# Designing a minibinder against a Corynebacterium DUF6668 protein

The target is a DUF6668 family protein from Corynebacterium, possibly just one domain of it.

Target sequence: MPATFAPAFWLVAAHGGAGVTTLERFWLPAADASRTWPQEDDSTACVVVARSTKAGLEAAGQTILNDTGAANIVGLVVVADVPGKLPKDLMHKLRMLEEQLPVWRIGYLPKLRLVDEEQLASWQPGDEIDTSRKAKKLGLDERVPAQVVRVGDEIFTTVRAHRDQSATAQDS

Starting binder, 68 residues: GRVVNVMYEIKNPSQEERVKEIIKEVARETLEKNPDASDTKILRKIKDRLREEGFLFFGGFPFYIPVQ

Modelled complex:
């Protein structure tokens, strides 16, 4: 049975283990595209997701070059799989991708291994973000990290602006 | 009554009433169990239930459903 709803944006994994399930849990406006390109008109905003590895960034590049039909790739999310700075070779690959489309980076989330995916906290646009030191100590089952919220909010804002430009300026 | 801000765009009108019923049912169940549940908690439960019912994706732009 096909879906009767469209998300604000789809998440398209560039490769296995890219992190789409985790991001869908964090970001209520997002949905997993199940590695397919949605073919609906205004609901075809897609964000490619990849790990910050050599293989991940190469897969992202290949995914972005695909003929997506009606789908519109809004940008790329790169999720760190280890702490620390990217090696120069990977930074070079990342900069090449940034020349083609917006790239959002999510840093390493060490607490992710402490929580089952179904227990992860969620965020929707308009939620207040508690930036206190006390909140920063909360687990991922209680709070979406501020860096993850900012990326989700930037993507949602970008998609919303594109939709508003396509509409007749009527409020919802 | 409480109003839940649902971030959907309904693409198939023939299923709209069924989906709204599910949303109300899940919101009611969630609030009965936890009267202090945030809108985000309620929406998470709705998203999960709609996926289980075969509505593959949730999200989009808001519309409002009153919950008793």
């Amino acid at each position: 049975m096909p879906a009767t709803f469209a998300p604000a944006f789809w998440l398209v994994a560039a490769h296995g283990g890219a992190g789409v399930t985790t991001l869908e849990r964090f970001w209520l406006p997002a949905a997993d595209a199940s590695r397919t390109w949605p073919q609906e008109d205004d609901s075809t905003a897609c964000v490619v997701v990849a790990r910050s590895t050599k293989a991940g960034l190469e897969a992202a590049g290949q995914t972005i070059l695909n003929d997506t039909g009606a789908a519109n790739i809004v940008g790329l999310v790169v999720v760190a799989d280890v702490p620390g700075k990217l090696p120069k070779d990977l930074m070079h690959k990342l900069r090449m991708l940034e020349e083609q489309l917006p790239v959002w980076r999510i840093g390493y989330l060490p607490k992710l291994r402490l929580v089952d995916e179904e227990q992860l906290a969620s965020w929707q646009p308009g939620d207040e973000i508690d930036t206190s030191r006390k909140a920063k100590k909360l687990g991922l089952d209680e709070r979406v990290p501020a860096q993850v919220v900012r990326v989700g909010d930037e993507i949602f804002t970008t998609v919303r602006a594109h939709r508003d430009q396509s509409a007749t300026a009527q409020d919802s | 009554g409480r109003v839940v801000n649902v971030m959907y765009e309904i693409k198939n009108p023939s299923q709209e009433e069924r989906v709204k019923e599910i949303i109300k049912e899940v919101a009611r169940e969630t609030l009965e169990k936890n009267p202090d549940a945030s809108d985000t908690k309620i929406l998470r439960k709705i998203k999960d239930r709609l996926r289980e019912e075969g509505f593959l994706f949730f999200g989009g732009f808001p519309f409002y459903i009153p919950v008793q």

The site spans the target's N-terminal loop (Thr4 to Ala8), the stretch from Glu24 to Ala30, a loop from Ser122 to Asp127, and a helix carrying Phe156, Arg160 and Arg163. Every structure and binding outcome here comes from a prediction model, and none is measured.

Each step makes replacements in the current lead, the best binder so far, and is compared with it.

## 1. Positions 44 and 55

Q: How do p.Arg44Glu and p.Phe55Met alter recognition of the target?

A: Predicted recognition worsens, so both are dropped. The binder's helical Arg44 hydrogen-bonds to target Ser122 and the backbone of Arg25, while its loop residue Phe55 rests against target Thr4 and Phe5. Glutamate might seem a better neighbour for the target's positive Arg25, but the variant cannot be placed reliably, and either replacement could be responsible.

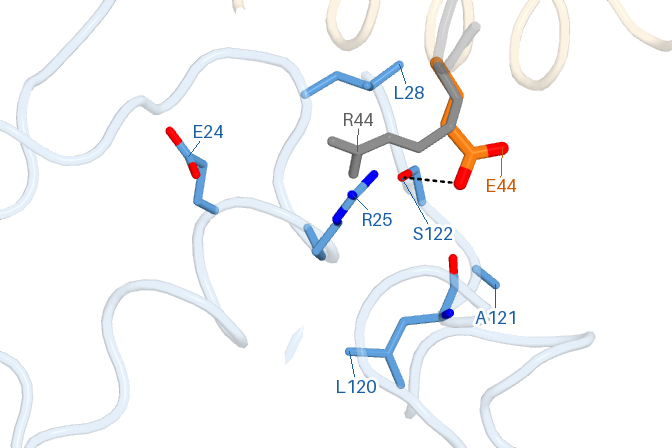
The p.Arg44Glu replacement near target Glu24, Arg25, Leu28 and Ser122, with the old side chain gray, the new one orange and target residues blue. Dashes in these pictures mark polar contacts in a single prediction; the text counts only contacts that most of the models share.

## 2. Position 15

Q: Does p.Gln15Arg damage binding?

A: It doesn't; predicted binding is stable, and the lead stays. In the binder's first helix, arginine still leans on target Thr4 but loses glutamine's hydrogen bond to it. The salt bridge from binder Asp48 to target Arg25 also goes, suggesting that neither link is critical.

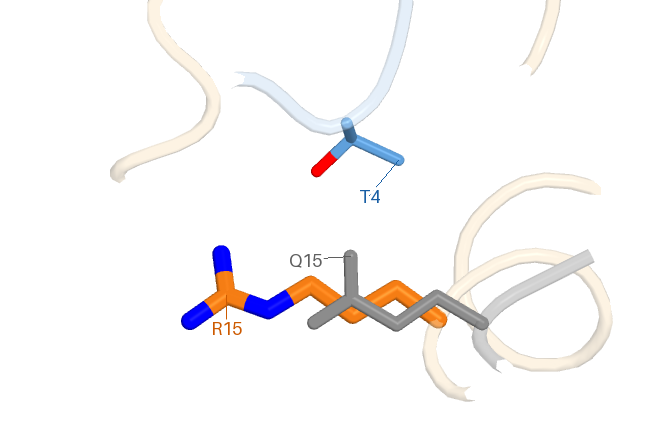
The p.Gln15Arg replacement beside target Thr4.

## 3. Positions 55 and 57

Q: Would p.Phe55Tyr with p.Phe57Leu leave binding unaffected?

A: Yes, essentially, in the prediction, and neither is kept. Binder Tyr55 only grazes target Thr4, while Leu57 trades contact with target Ala31 for a backbone hydrogen bond to Phe5. Losses and gains in this loop may cancel.

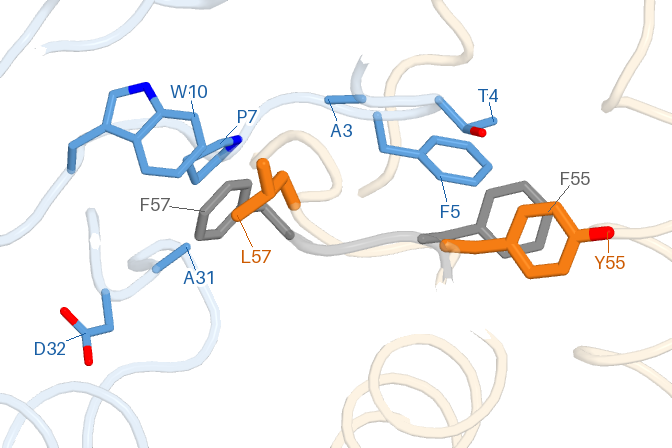
The p.Phe55Tyr and p.Phe57Leu replacements near target Thr4, Phe5 and Ala31.

## 4. Positions 5 and 43

Q: Could p.Asn5Arg with p.Leu43Ala boost affinity?

A: Yes, predicted binding improves, and this becomes the current lead. On the binder's first strand, Asn5 hardly reaches target Gln124. Arg5 lies along Gln124 and Gly126, hydrogen-bonds to Gln124 and the Pro125 backbone, and forms a salt bridge with Asp127. Its length and positive charge suit that acidic loop.

In the binder's second helix, Ala43 gives up most of leucine's contact with target Leu28. Arginine looks the likelier source of the gain, though this step cannot separate them.

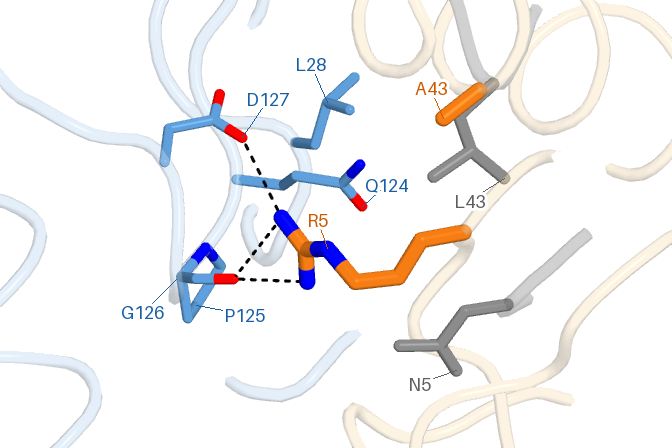
The p.Asn5Arg and p.Leu43Ala replacements with target Leu28 and Gln124 to Asp127.

## 5. Positions 9, 47 and 48

Q: After p.Glu9Gln, p.Lys47Ser and p.Asp48Pro, how well does the binder bind?

A: Less well, the model predicts, and the lead stands. No dependable complex emerges. Binder Glu9 and Asp48 lose the charges that pair with target Arg163 and Arg25. Serine is probably too short to replace Lys47's hydrogen bonds to the backbone of target Trp27, Leu28 and Ala30, and proline may disrupt the binder's second helix.

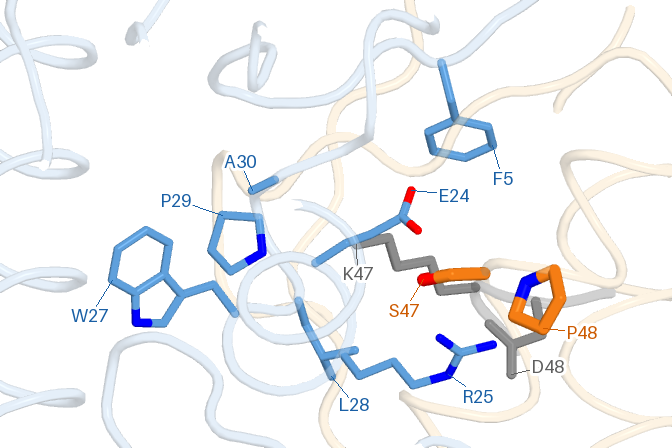
The p.Lys47Ser and p.Asp48Pro replacements near target Arg25, Trp27, Leu28 and Ala30.

## 6. Positions 5 and 40

Q: What is the effect of p.Arg5Leu with p.Thr40Leu?

A: Strongly unfavourable: predicted binding suffers badly, and both are discarded. In the lead, binder Arg5 and the helical Thr40 both make polar contacts with target Asp127. Leucine side chains offer neither charge nor hydrogen bonds, which may explain why the binder finds no convincing position.

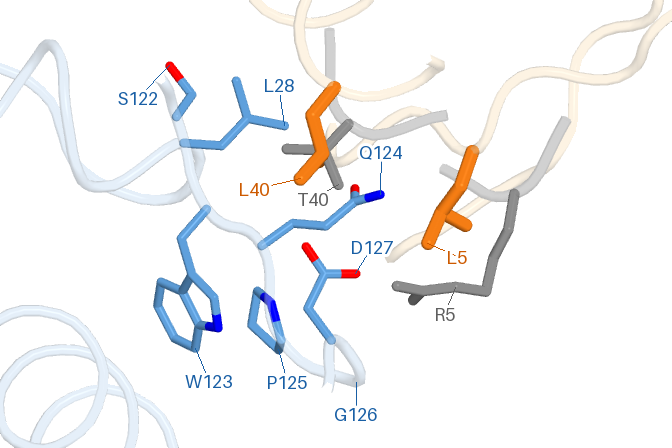
The p.Arg5Leu and p.Thr40Leu replacements along target Ser122 to Asp127.

## 7. Positions 56, 57 and 58

Q: How do p.Leu56Gln, p.Phe57Leu and p.Phe58His alter recognition?

A: Predicted recognition is about the same, so the lead stays. Binder Gln56 and Leu57 gain backbone hydrogen bonds to the target's N-terminal loop. His58 touches target Phe5, Ala6 and Asp42, but lacks Phe58's backbone bond to Ala6, which binder Gly59 now supplies. The binder's loop seems able to pair with this segment in several ways.

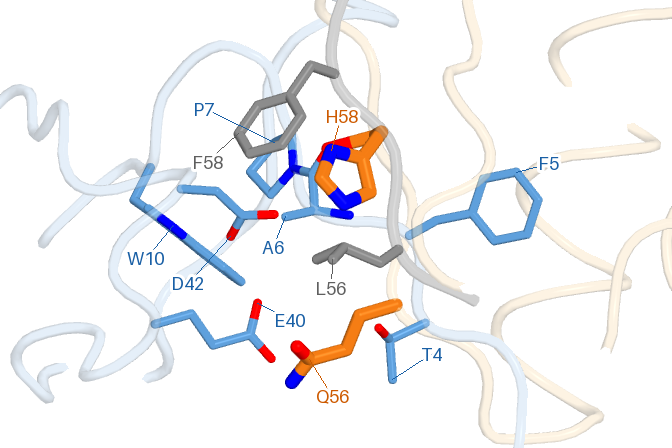
The p.Leu56Gln and p.Phe58His replacements near target Phe5, Ala6 and Asp42.

## 8. Positions 7 and 57

Q: Do p.Met7Leu and p.Phe57Tyr damage binding?

A: They don't; computed binding holds steady, and neither is adopted. Binder Leu7 loses methionine's contact with target Pro125, and Tyr57 only brushes target Phe5, where phenylalanine sits snugly. Both loop contacts appear dispensable in this design.

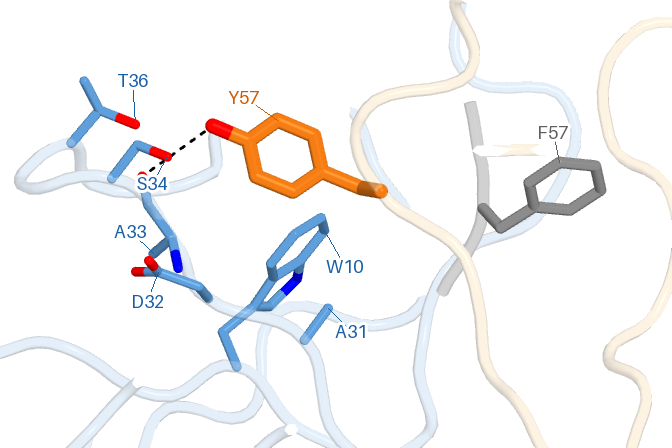
The p.Phe57Tyr replacement near target Trp10, Ala31 and Asp32, with the old binder superimposed on the new pose.

## 9. Position 60

Q: Would p.Gly60Leu leave binding unaffected?

A: No, predicted binding rises, giving a new lead. Binder Gly60, with no side chain, scarcely meets target Arg160. Leucine reaches from the loop to Phe156, Arg160 and Arg163, where an aromatic ring and the arginines' hydrocarbon stems plausibly offer a hydrophobic seat.

Binder Phe58 also gains contact with target Pro125. The improvement comes despite losing the salt bridge from binder Glu9 to target Arg163, and this time a single replacement earns the credit.

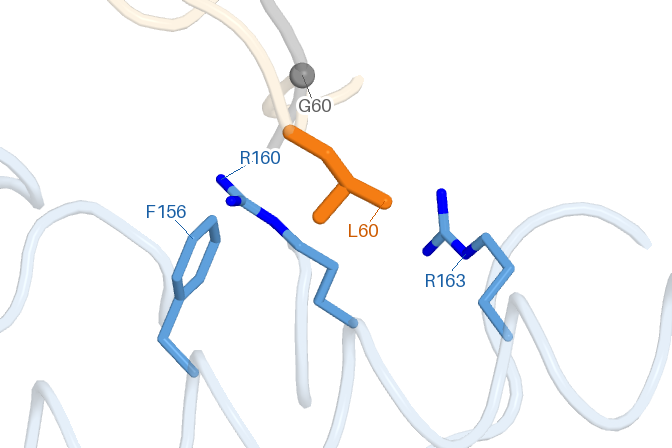
The p.Gly60Leu replacement with target Phe156, Arg160 and Arg163.

## 10. Positions 5 and 56

Q: Could p.Arg5Met with p.Leu56Tyr boost affinity?

A: No, predicted binding falls, and the lead stands. Binder Met5 keeps its hold on target Gln124, but its uncharged side chain loses the links to Pro125 and Asp127, a plausible cost. Binder Tyr56 may contribute too, losing leucine's contact with target Phe5 and its backbone bond to Ala6.

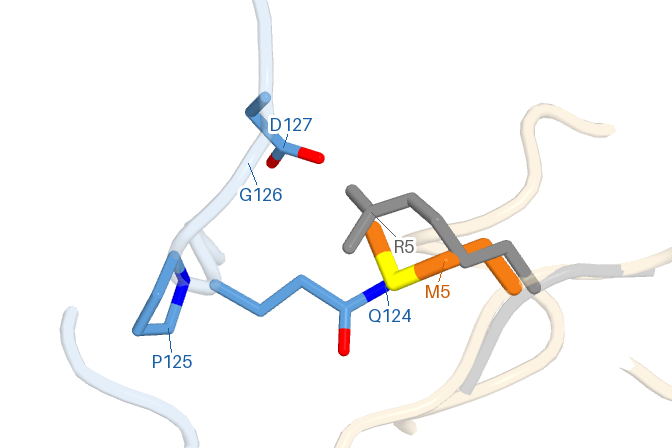
The p.Arg5Met replacement beside target Gln124 to Asp127.

## 11. Positions 5 and 58

Q: After p.Arg5Ile and p.Phe58Val, how well does the binder bind?

A: Far less well in the prediction, so both are dropped. Binder Ile5 retains only the backbone bond to target Gln124. In the current lead, Phe58 nestles among target Pro7, Leu28, Pro29, Pro125 and Phe156; of these, the smaller valine reaches only Pro7. A lost salt bridge and an underfilled hydrophobic pocket probably add up.

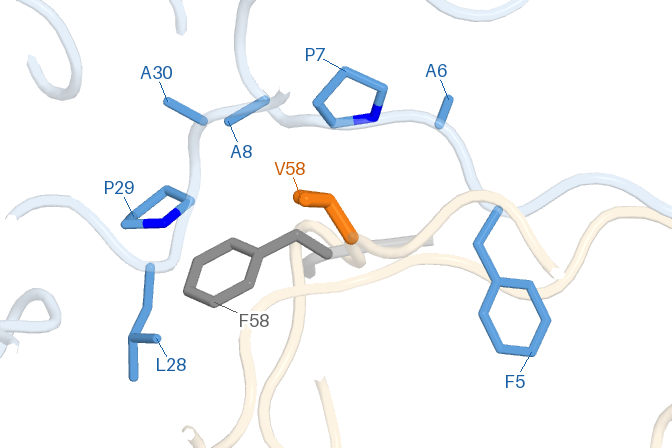
The p.Phe58Val replacement near target Ala6, Pro7, Leu28 and Pro29.

## 12. Positions 5 and 57

Q: What is the effect of p.Arg5Asn with p.Phe57Ile?

A: Very unfavourable: predicted binding drops sharply, and the lead stays. Back at asparagine, binder position 5 keeps only its backbone bond to target Gln124. Binder Ile57 touches target Phe5 instead of Thr4, Ala6 and Asp42, and neighbouring Phe58 loses its backbone bond to Ala6. Since position 57 tolerates earlier replacements, suspicion falls mainly on the missing arginine.

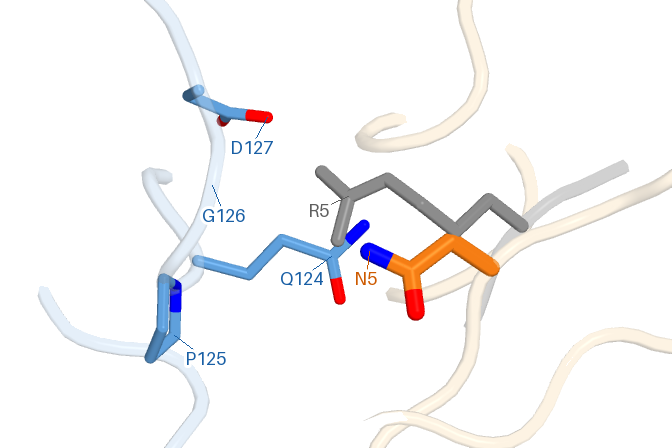
The p.Arg5Asn replacement beside target Gln124 to Asp127.

## 13. Positions 56, 57 and 63

Q: How do p.Leu56Gly, p.Phe57Gly and p.Phe63Gly alter recognition?

A: Predicted recognition improves, and all three enter the current lead. Binder Gly56 keeps a backbone bond to target Ala6, Gly57 makes only glancing contact, and position 63, on the second strand, has no lasting target contact before or after.

Meanwhile, binder Leu50 gains contact with target Phe5, and Gly54 hydrogen-bonds to target Thr4. Shedding bulk may let the loop settle around the target's N-terminal segment, though no single glycine can be credited.

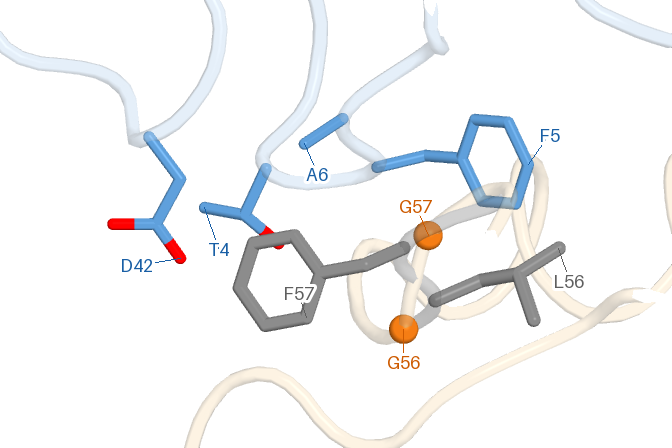
The p.Leu56Gly and p.Phe57Gly replacements with target Thr4, Phe5, Ala6 and Asp42.

## 14. Positions 7, 40 and 50

Q: Do p.Met7Arg, p.Thr40Val and p.Leu50Val damage binding?

A: They do; predicted binding suffers heavily, and none is kept. The model finds no trustworthy arrangement, so the reasons are inferred from the lead. Binder Arg7 brings charge to the nonpolar target residues Pro125 and Phe156. Val40 matches threonine's shape but lacks the hydroxyl for bonding to target Asp127, and Val50 may fall short of target Phe5.

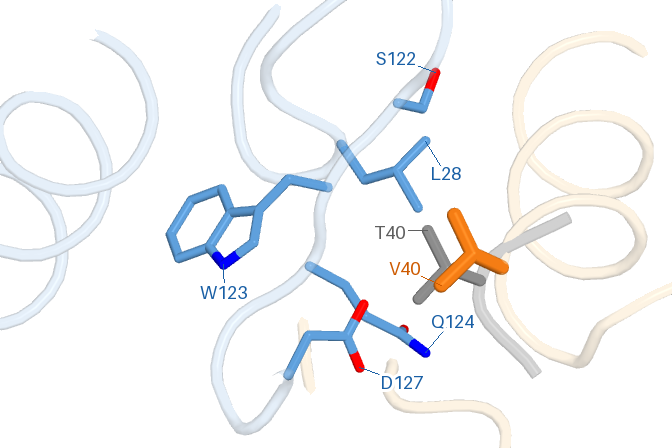
The p.Thr40Val replacement near target Ser122, Trp123 and Asp127.

## 15. Position 23

Q: Would p.Ile23Met leave binding unaffected?

A: No, predicted binding drops, and isoleucine stays. Neither side chain in the binder's first helix makes sustained target contact, so direct contacts do not explain this. Binder Gly54 and Gly56 lose their bonds to target Thr4 and Ala6, hinting at an indirect effect through the fold.

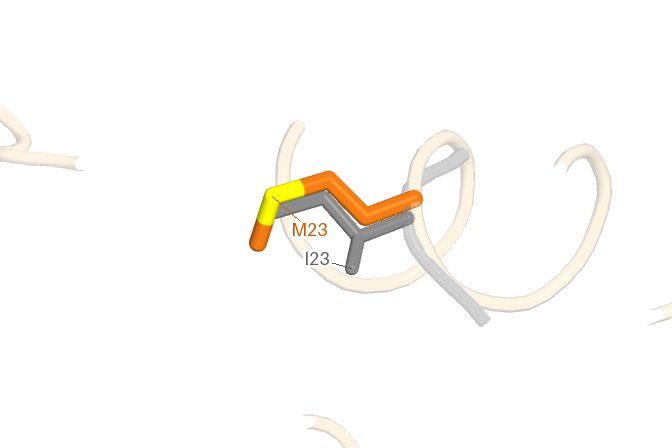
The p.Ile23Met replacement, with no target residue near enough to be drawn.

## 16. Positions 51, 58 and 60

Q: Could p.Arg51Gln, p.Phe58Arg and p.Leu60His boost affinity?

A: No, predicted binding is much weaker, and the lead stands. Binder Gln51 loses arginine's salt bridge to target Glu24 and its contact with Phe5. The binder shifts, with Arg58 out of the hydrophobic pocket and His60 away from the target's Phe156 helix. These polar side chains probably suit those surfaces poorly.

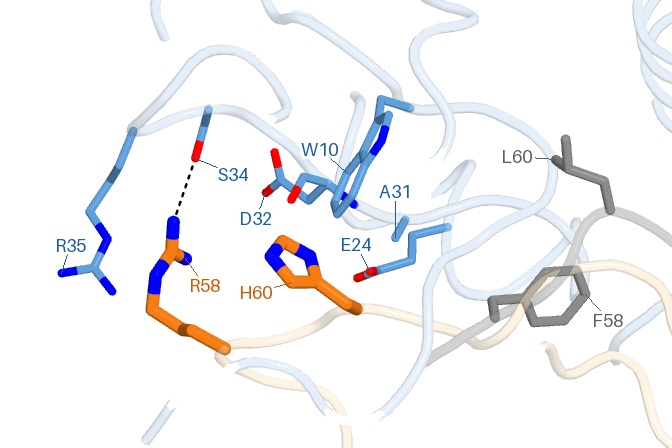
The p.Phe58Arg and p.Leu60His replacements near target Trp10, Asp32 and Ser34, with the old binder superimposed on the new pose.

## 17. Positions 47 and 58

Q: After p.Lys47Arg and p.Phe58Val, how well does the binder bind?

A: Less well, by prediction, so neither is kept. Binder Arg47 still hydrogen-bonds to the target backbone around Leu28, but loses lysine's contacts with Phe5 and Ala30. Binder Val58 touches only target Leu28 and Pro29. As in step 11, valine seems too small for the pocket, although arginine may share the blame.

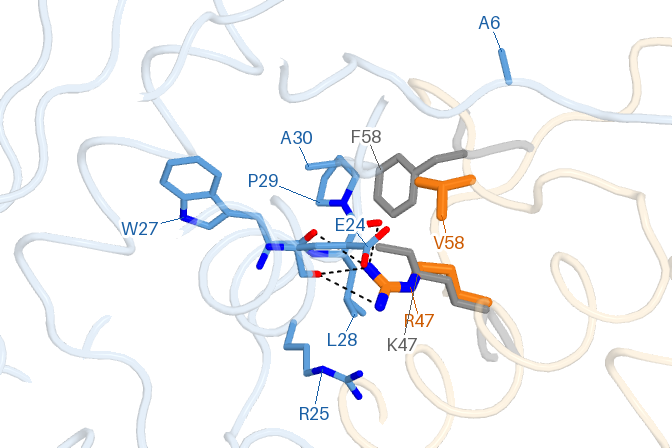
The p.Lys47Arg and p.Phe58Val replacements near target Glu24, Trp27, Leu28 and Pro29.

## What this target wants

The best design is the lead from step 13, carrying p.Asn5Arg, p.Leu43Ala, p.Leu56Gly, p.Phe57Gly, p.Gly60Leu and p.Phe63Gly. It is predicted to bind far better than the start, with a confidently modelled interface.

Final sequence: GRVVRVMYEIKNPSQEERVKEIIKEVARETLEKNPDASDTKIARKIKDRLREEGFGGFGLFPGYIPVQ

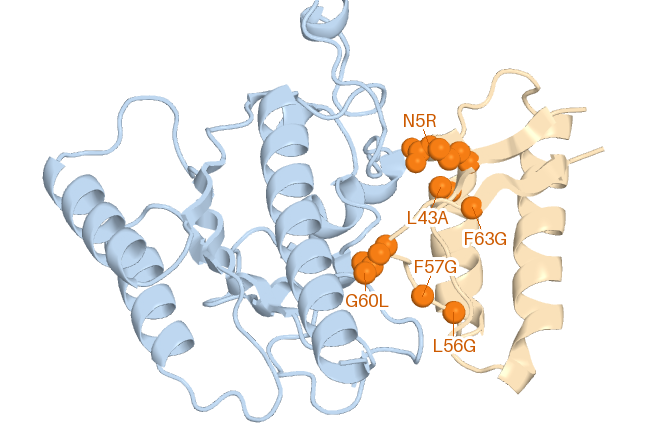
The whole final complex, with the target pale blue, the binder pale orange and side chains that differ from the start as orange spheres.

The predictions favour arginine at binder position 5 and threonine at 40, both engaging target Asp127. Every variant losing either fares worse, though always alongside other replacements.

They also favour hydrophobic bulk in specific places: binder Leu60 against target Phe156, Arg160 and Arg163, and Phe58 in the pocket between target Pro7, Leu28 and Pro125. Histidine at 58 is tolerated only in an earlier design, before that pocket is filled. Nearby, glycines at binder positions 56 and 57, introduced together with Gly63, suit a loop that grips the target's N-terminal segment largely through its backbone.

In the binder's second helix, the models support keeping Lys47, Leu50 and Arg51 around target Phe5, with Lys47 bonding to the target backbone and Arg51 pairing with Glu24.

The predictions argue against uncharged residues at binder position 5, nonpolar ones at 40, small or charged ones at 58, proline in the second helix, and methionine at 23, even though that position lies away from the interface.